# Substitutions in a minibinder against a bacterial N-acetyltransferase

The target was a bacterial RimJ/RimL family protein N-acetyltransferase.

Target sequence: MIEIKLITPDEVEAYWQLRLEALQDSPEAFGATYEDSVVTPLETVRGRIQLRDDNFILGAYTEEGELVGMVGFRREDGTKVRHKGFIWGMFVSARARQQGVGRKMLQRLLERVDGVEGLDQVTLMVVTSNEQARKLYLSLGFEVFGLERHALKYKGVYYDEELMVYWLNRR

Starting binder sequence: RVLSQAEYAELARQGRLRPEDVERARGRFTDGELIEMAEDYAAARGVRFASAFVRKIVHVHGDWTNLEILLQVVELLQ

Predicted structure:
Amino acid sequence: MIEIKLITPDEVEAYWQLRLEALQDSPEAFGATYEDSVVTPLETVRGRIQLRDDNFILGAYTEEGELVGMVGFRREDGTKVRHKGFIWGMFVSARARQQGVGRKMLQRLLERVDGVEGLDQVTLMVVTSNEQARKLYLSLGFEVFGLERHALKYKGVYYDEELMVYWLNRR
Amino acid sequence: RVLSQAEYAELARQGRLRPEDVERARGRFTDGELIEMAEDYAAARGVRFASAFVRKIVHVHGDWTNLEILLQVVELLQ
Repeated sequence: MIEIKLITPDEVEAYWQLRLEALQDSPEAFGATYEDSVVTPLETVRGRIQLRDDNFILGAYTEEGELVGMVGFRREDGTKVRHKGFIWGMFVSARARQQGVGRKMLQRLLERVDGVEGLDQVTLMVVTSNEQARKLYLSLGFEVFGLERHALKYKGVYYDEELMVYWLNRR
Repeated sequence: RVLSQAEYAELARQGRLRPEDVERARGRFTDGELIEMAEDYAAARGVRFASAFVRKIVHVHGDWTNLEILLQVVELLQ
């Protein structure tokens, strides 16, 4: 049984281990690199973990308490853009069995942010070659609104990214 | 020494914040205030920084706090 809950600063070590695992496992899926990230002091990483309704990280935990998945959400800060927020850092460890962990985390995230006053939309970026993630986002109601050609370049290879949006059910 | 919030805002608008000033700001400002300082500092240095860039920065550099973003803007443009 997988439990979805907020990652807290007290869990920074487990969080960072999972984050670094993601960057090594699927470097083409993220803009950040393992090489730049691995040297970040743990105290700095602890300061990045926020516990606000509009800025947080969800974790997926096994019955044994092991962190095996994550997804971050962050509301945009500018006066004209506070109706928007974005998803980042979506990852599920290979050791977590195919049990819909990614879907569970995203459903919980969307439920949580639906309650955030004044928030109208959630966006994300996904590398076009990541068809499984793309299909998951589409199945949850995200829609493509743009394409950024050559969004990432890593080790001489270019990656395009789709921009996707989820419209929160507001009137 | 400890600068007031008004002094930080004025230094940002003048393009005169230093990296050590930013480090001393930890815990003292909202995310919106930090991004506004980054925008003002960049503008004073003739460079456009838009709050919409935060999404791309997080995507490319990781989950940097807005304090980390402000520090980087000041370090790069001083």

All structures and binding outcomes here were computed predictions, not measurements.

## Candidate 1

In our computational screen, D to V at position 63 was predicted to weaken binding greatly. The binder's loop residue D63 had formed a salt bridge with target R48, hydrogen-bonded to Y15 and packed against W88. Valine could supply neither polar interaction, which may explain why no reliable complex emerged.

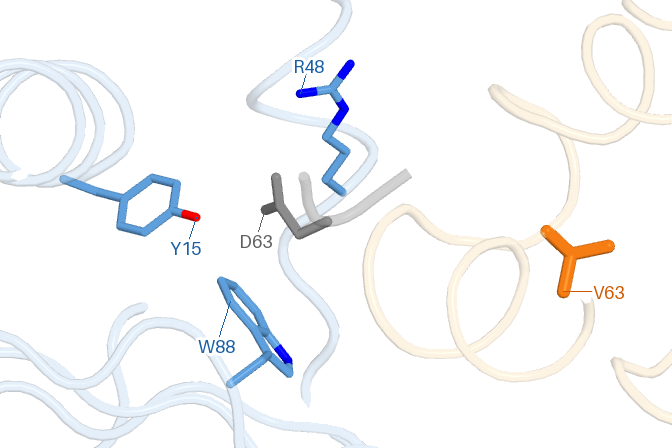
D to V at position 63, overlaid on the parent's pose, with the old side chain gray, the new one orange and target Y15, R48 and W88 blue. Throughout, dashed lines are the polar contacts of just the one model drawn; some don't hold up in repeat predictions, and the text doesn't count them.

## Candidate 2

Combining A to R at position 52, D to S at position 63 and I to K at position 69 yielded a binder predicted to grip far less firmly than the parent sequence. Its placement was uncertain. Serine removed the charge that paired with target R48, while K69 put a positive charge where isoleucine had grazed target R74. Either could have hurt, as could R52, which replaced an alanine near target E76.

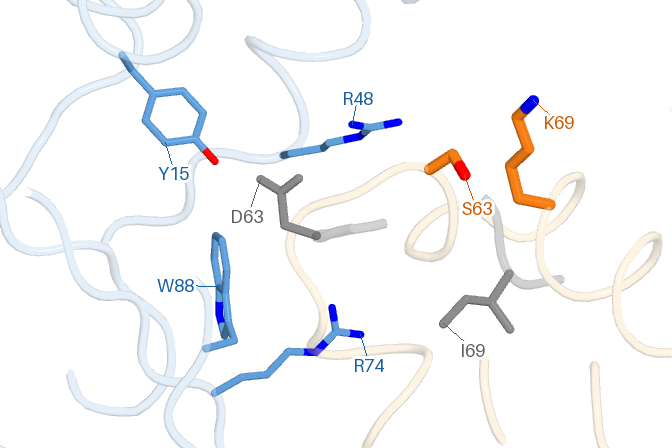
D to S at position 63 and I to K at position 69, overlaid on the parent's pose near target Y15, R48, R74 and W88.

## Candidate 3

With K to N at position 56, predicted affinity rose sharply. This helix 4 position gave up a salt bridge with target E148, and asparagine found no lasting partner. Elsewhere, binder I35 gained packing against target D77, R55 shifted from F86 to V81, and H59 traded a backbone hydrogen bond with G31 for a hydrogen bond to E76. Binder V58 left target W88. The gain may have come from this resettling, since local contacts did not explain it. This became the parent sequence.

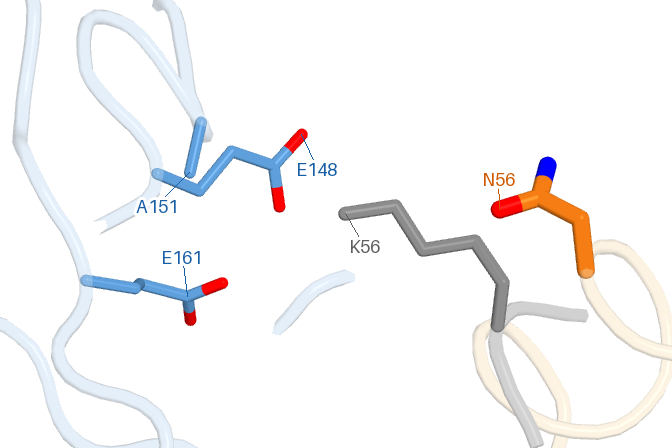
K to N at position 56, with target E148, A151 and E161.

## Candidate 4

Together, D to G at position 63, N to A at position 66 and E to G at position 68 were predicted to weaken binding severely. In the parent, D63 paired with target R19 and R48, N66 hydrogen-bonded to R74 and D77, and E68 also paired with R48. All those polar groups went at once, leaving no dependable pose and no way to apportion the loss.

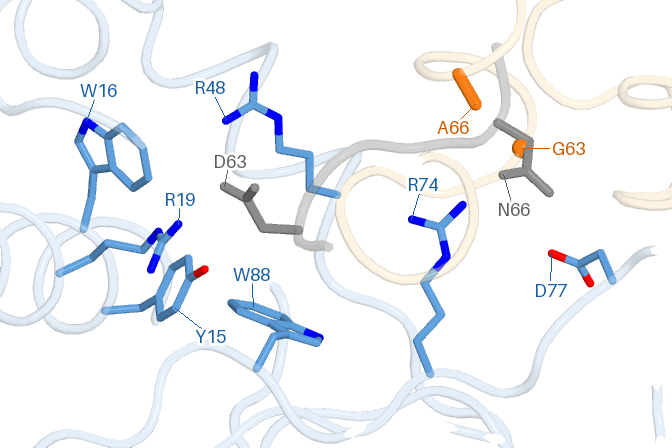
D to G at position 63 and N to A at position 66, overlaid on the parent's pose among target Y15, W16, R19, R48, R74, D77 and W88.

## Candidate 5

I to L at position 35, R to N at position 55 and E to D at position 68 gave a much looser predicted grip. Binder I35 had rested on target D77, R55 on V81 and E68 on R48. The shorter side chains at 55 and 68 may have fallen short of their partners, but the complex was too uncertain to tell.

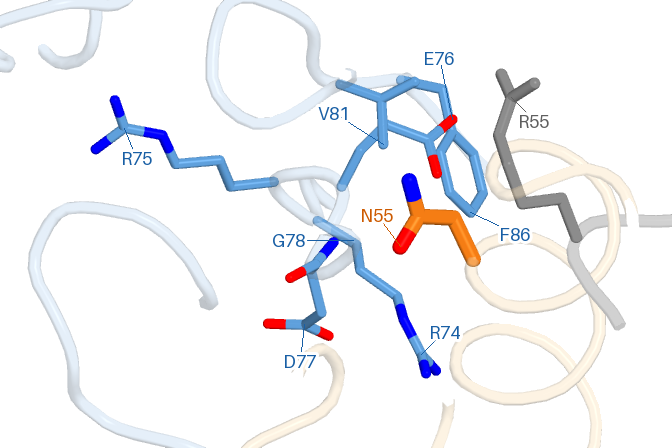
R to N at position 55, overlaid on the parent's pose beside target R74, R75, E76, D77, G78, V81 and F86.

## Candidate 6

With I to V at position 35, predicted affinity stayed about where it was. The smaller side chain on helix 3 only brushed target D77, suggesting that close packing there mattered little. Binder V60 gained contact with target G31, while R55 lost V81. The parent kept I35.

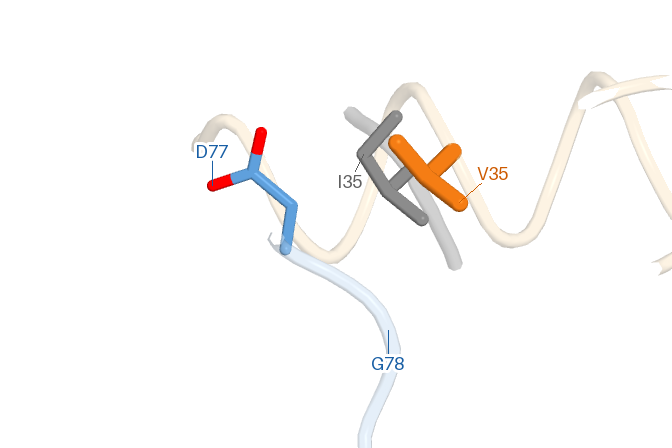
I to V at position 35, with target D77 and G78.

## Candidate 7

The screen predicted much weaker binding for I to Y at position 69. This helix 5 isoleucine had scarcely contacted target R74, so lost contacts could not account for the result. The bulky ring may have crowded the interface or the binder's own fold, though no trustworthy pose was available to check.

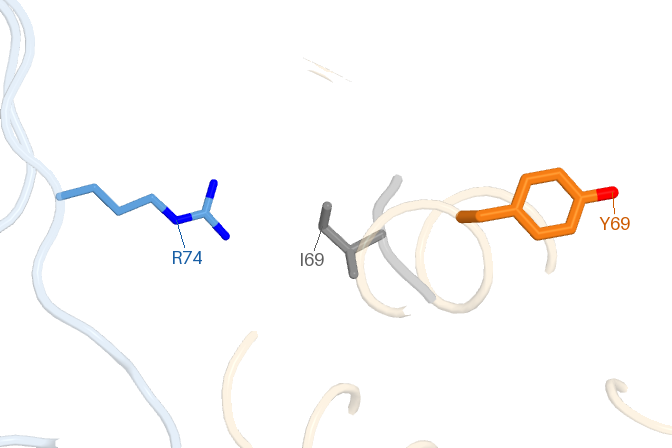
I to Y at position 69, overlaid on the parent's pose near target R74.

## Candidate 8

H to W at position 59 yielded a binder expected to hold the target far less firmly, with no convincing docked arrangement. Histidine had hydrogen-bonded to target E76 and packed against E76 and F86. The larger, rigid tryptophan plausibly did not fit that space.

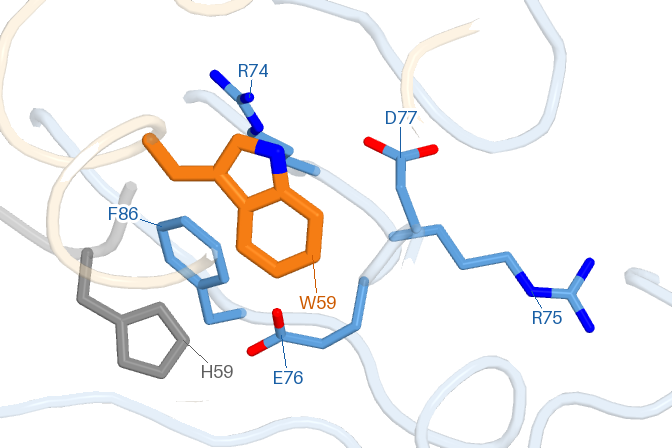
H to W at position 59, overlaid on the parent's pose beside target R74, R75, E76, D77 and F86.

## Candidate 9

With D to T at position 63, modelled affinity fell steeply. Threonine packed against target R48 and W88 but lacked the salt bridges to R19 and R48. Binder G62 also lost its backbone hydrogen bond to W88, and T65 left R48. Packing apparently could not replace the negative charge that anchored this loop.

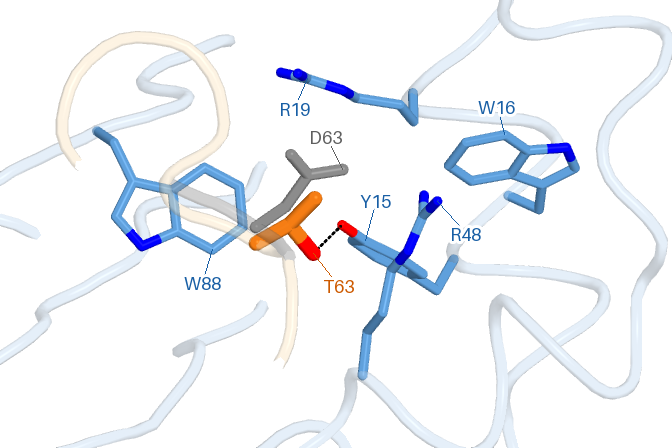
D to T at position 63, with target Y15, W16, R19, R48 and W88.

## Candidate 10

D to N at position 40, H to R at position 59 and T to S at position 65 were together predicted to leave binding essentially unchanged. Position 40 had no stable target contact either way. R59 lost the hydrogen bond to target E76 and only skimmed F86 and M125. S65 loosened its contact with R48, while binder E68 gained packing against T44. The histidine's contacts thus seemed dispensable, although the parent was retained.

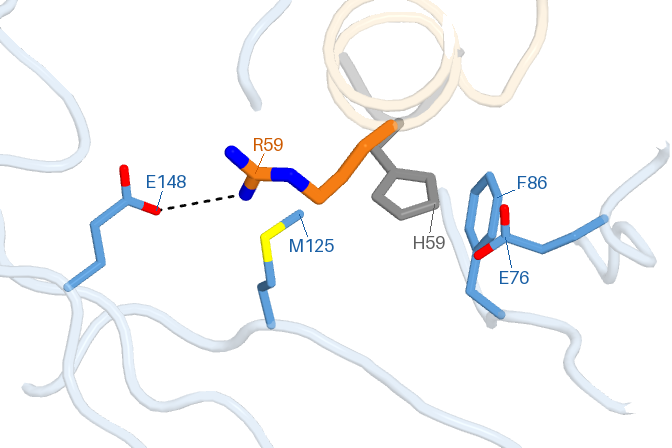
H to R at position 59, with target E76, F86, M125 and E148.

## Candidate 11

V to R at position 60 yielded a binder predicted to grip more firmly than the parent sequence. Valine had made no consistent target contact. Arginine reached from helix 4 to pack against target M125 and L152, form salt bridges with E148 and E161, and hydrogen-bond to the backbone of A151. Its long stem and charged tip appeared well suited to hydrophobic residues bordered by acids. R60 was carried forward.

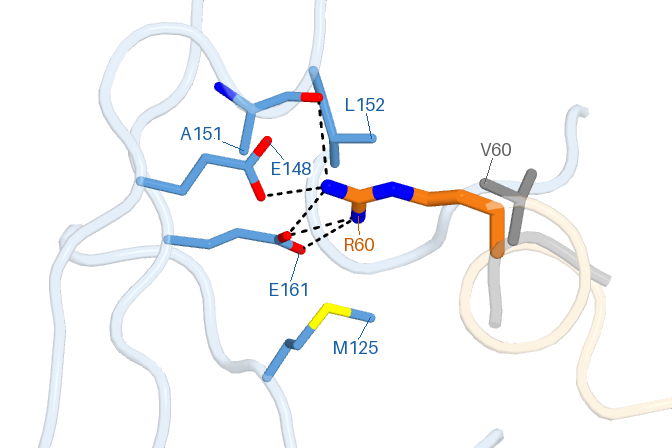
V to R at position 60, with target M125, E148, A151, L152 and E161.

## Candidate 12

With G to M at position 62, computed affinity dropped heavily, and the binder could not be placed reliably. The glycine backbone had hydrogen-bonded to target R74 and W88. Adding a side chain probably crowded this close approach or disfavored the loop's shape.

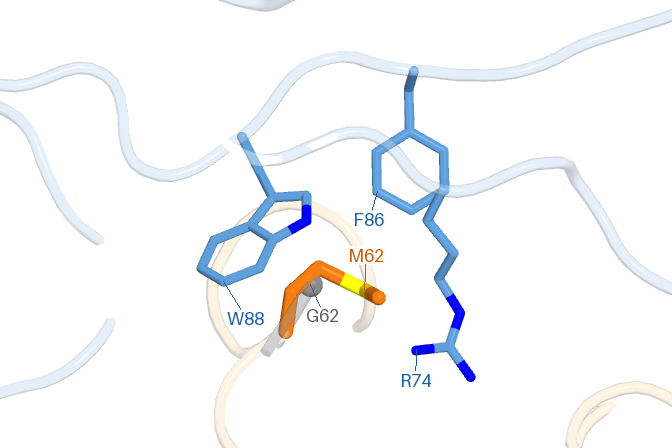
G to M at position 62, with target R74, F86 and W88.

## Candidate 13

In the screen, A to K at position 9, F to D at position 49 and H to S at position 59 were predicted to strengthen binding. Positions 9 and 49 had no persistent target contact before or after. S59 gave up the histidine's hold on target E76 and only lightly touched F86 and M125. The contacts did not explain the gain, and no single substitution could be credited. All three entered the parent sequence.

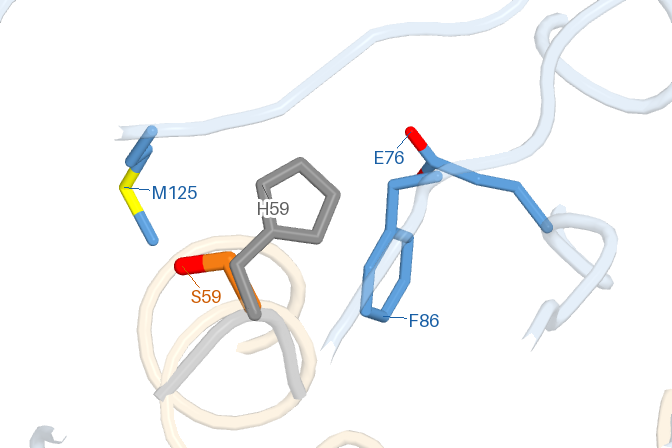
H to S at position 59, with target E76, F86 and M125.

## Candidate 14

E to Q at position 68 gave a looser predicted grip. Glutamate on helix 5 had packed against target R48 and formed a salt bridge with it, whereas glutamine offered only a hydrogen bond. Their similar size pointed to charge as the useful feature.

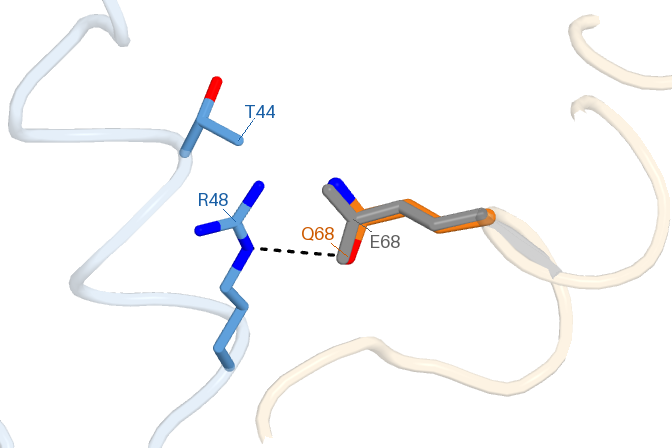
E to Q at position 68, with target T44 and R48.

## Candidate 15

With I to L at position 35, predicted affinity fell. Leucine packed against target D77, where isoleucine now only grazed D77 and G78, but binder R55 lost its contact with V81. Valine had cost that same contact without a penalty in an earlier parent, so the cause remained unclear.

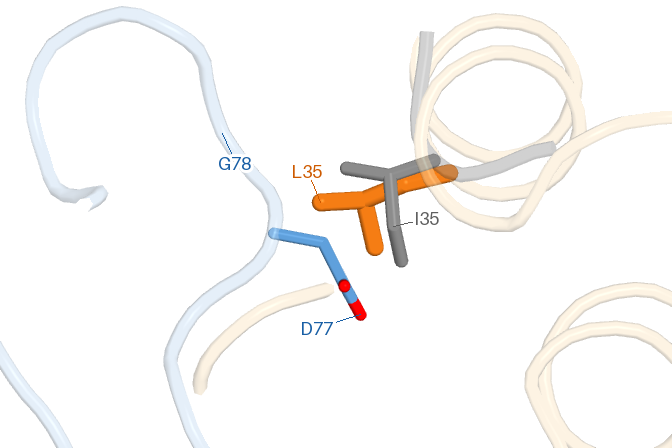
I to L at position 35, with target D77 and G78.

## Candidate 16

I to D at position 35, D to K at position 63 and E to Q at position 68 were predicted to weaken binding drastically, leaving no credible pose. D35 brought an acid near target D77, K63 reversed the charge facing R19 and R48, and Q68 removed the other acid at R48. Repulsion and lost salt bridges were likely contributors.

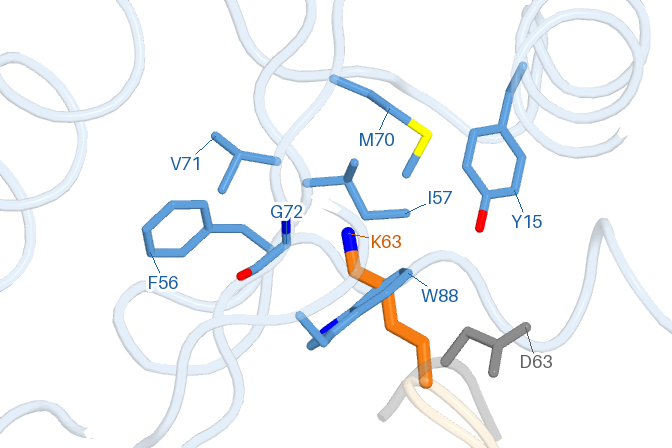
D to K at position 63, overlaid on the parent's pose with target Y15, F56, I57, M70, V71, G72 and W88.

## Candidate 17

G to D at position 62 yielded a binder modelled to grip far less firmly. Aspartate gained a salt bridge with target R19 and packed against F86 and W88, but only the backbone hydrogen bond to R74 survived. Binder V58 also lost R74, and R60 lost M125. As with methionine, a side chain here seemed to disturb the close fit.

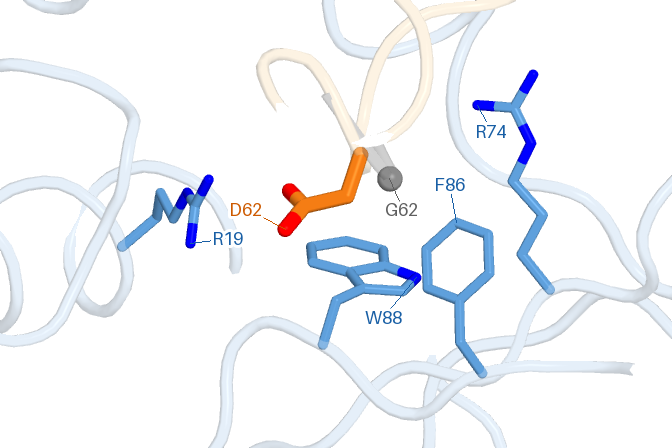
G to D at position 62, with target R19, R74, F86 and W88.

## Final design

Candidate 13 was the best overall, with a confidently modelled interface and much stronger predicted binding than the start. It carried K9, D49, N56, S59 and R60.

Final binder sequence: RVLSQAEYKELARQGRLRPEDVERARGRFTDGELIEMAEDYAAARGVRDASAFVRNIVSRHGDWTNLEILLQVVELLQ

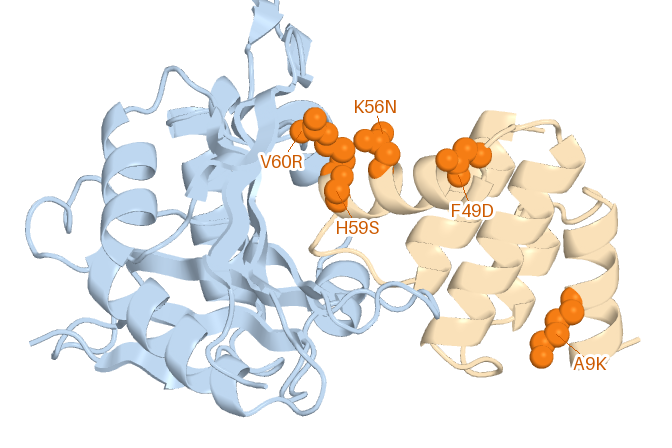
The final complex, with the target pale blue, the binder pale orange and side chains that differ from the start as orange spheres.

## What the predictions favored

The predictions favored acidic binder residues facing the target's arginines: D63 against R19 and R48, and E68 against R48. They preferred glycine at 62, whose backbone bonded to target R74 and W88, and arginine at 60, spanning M125, E148 and E161. Asparagine outperformed lysine at 56 despite losing a salt bridge.

Supporting contacts, none tested alone, came from binder D31 pairing with target R52, R55 pairing with E76, V58 packing against R74 and F86, W64 and T65 resting on R48, and N66 hydrogen-bonding to R74 and D77.

The predictions argued against removing the charge at 63 or 68, adding a side chain at 62, or placing tryptophan at 59, tyrosine at 69 or leucine at 35. A new contact appeared to help only when the surrounding interface could accommodate it.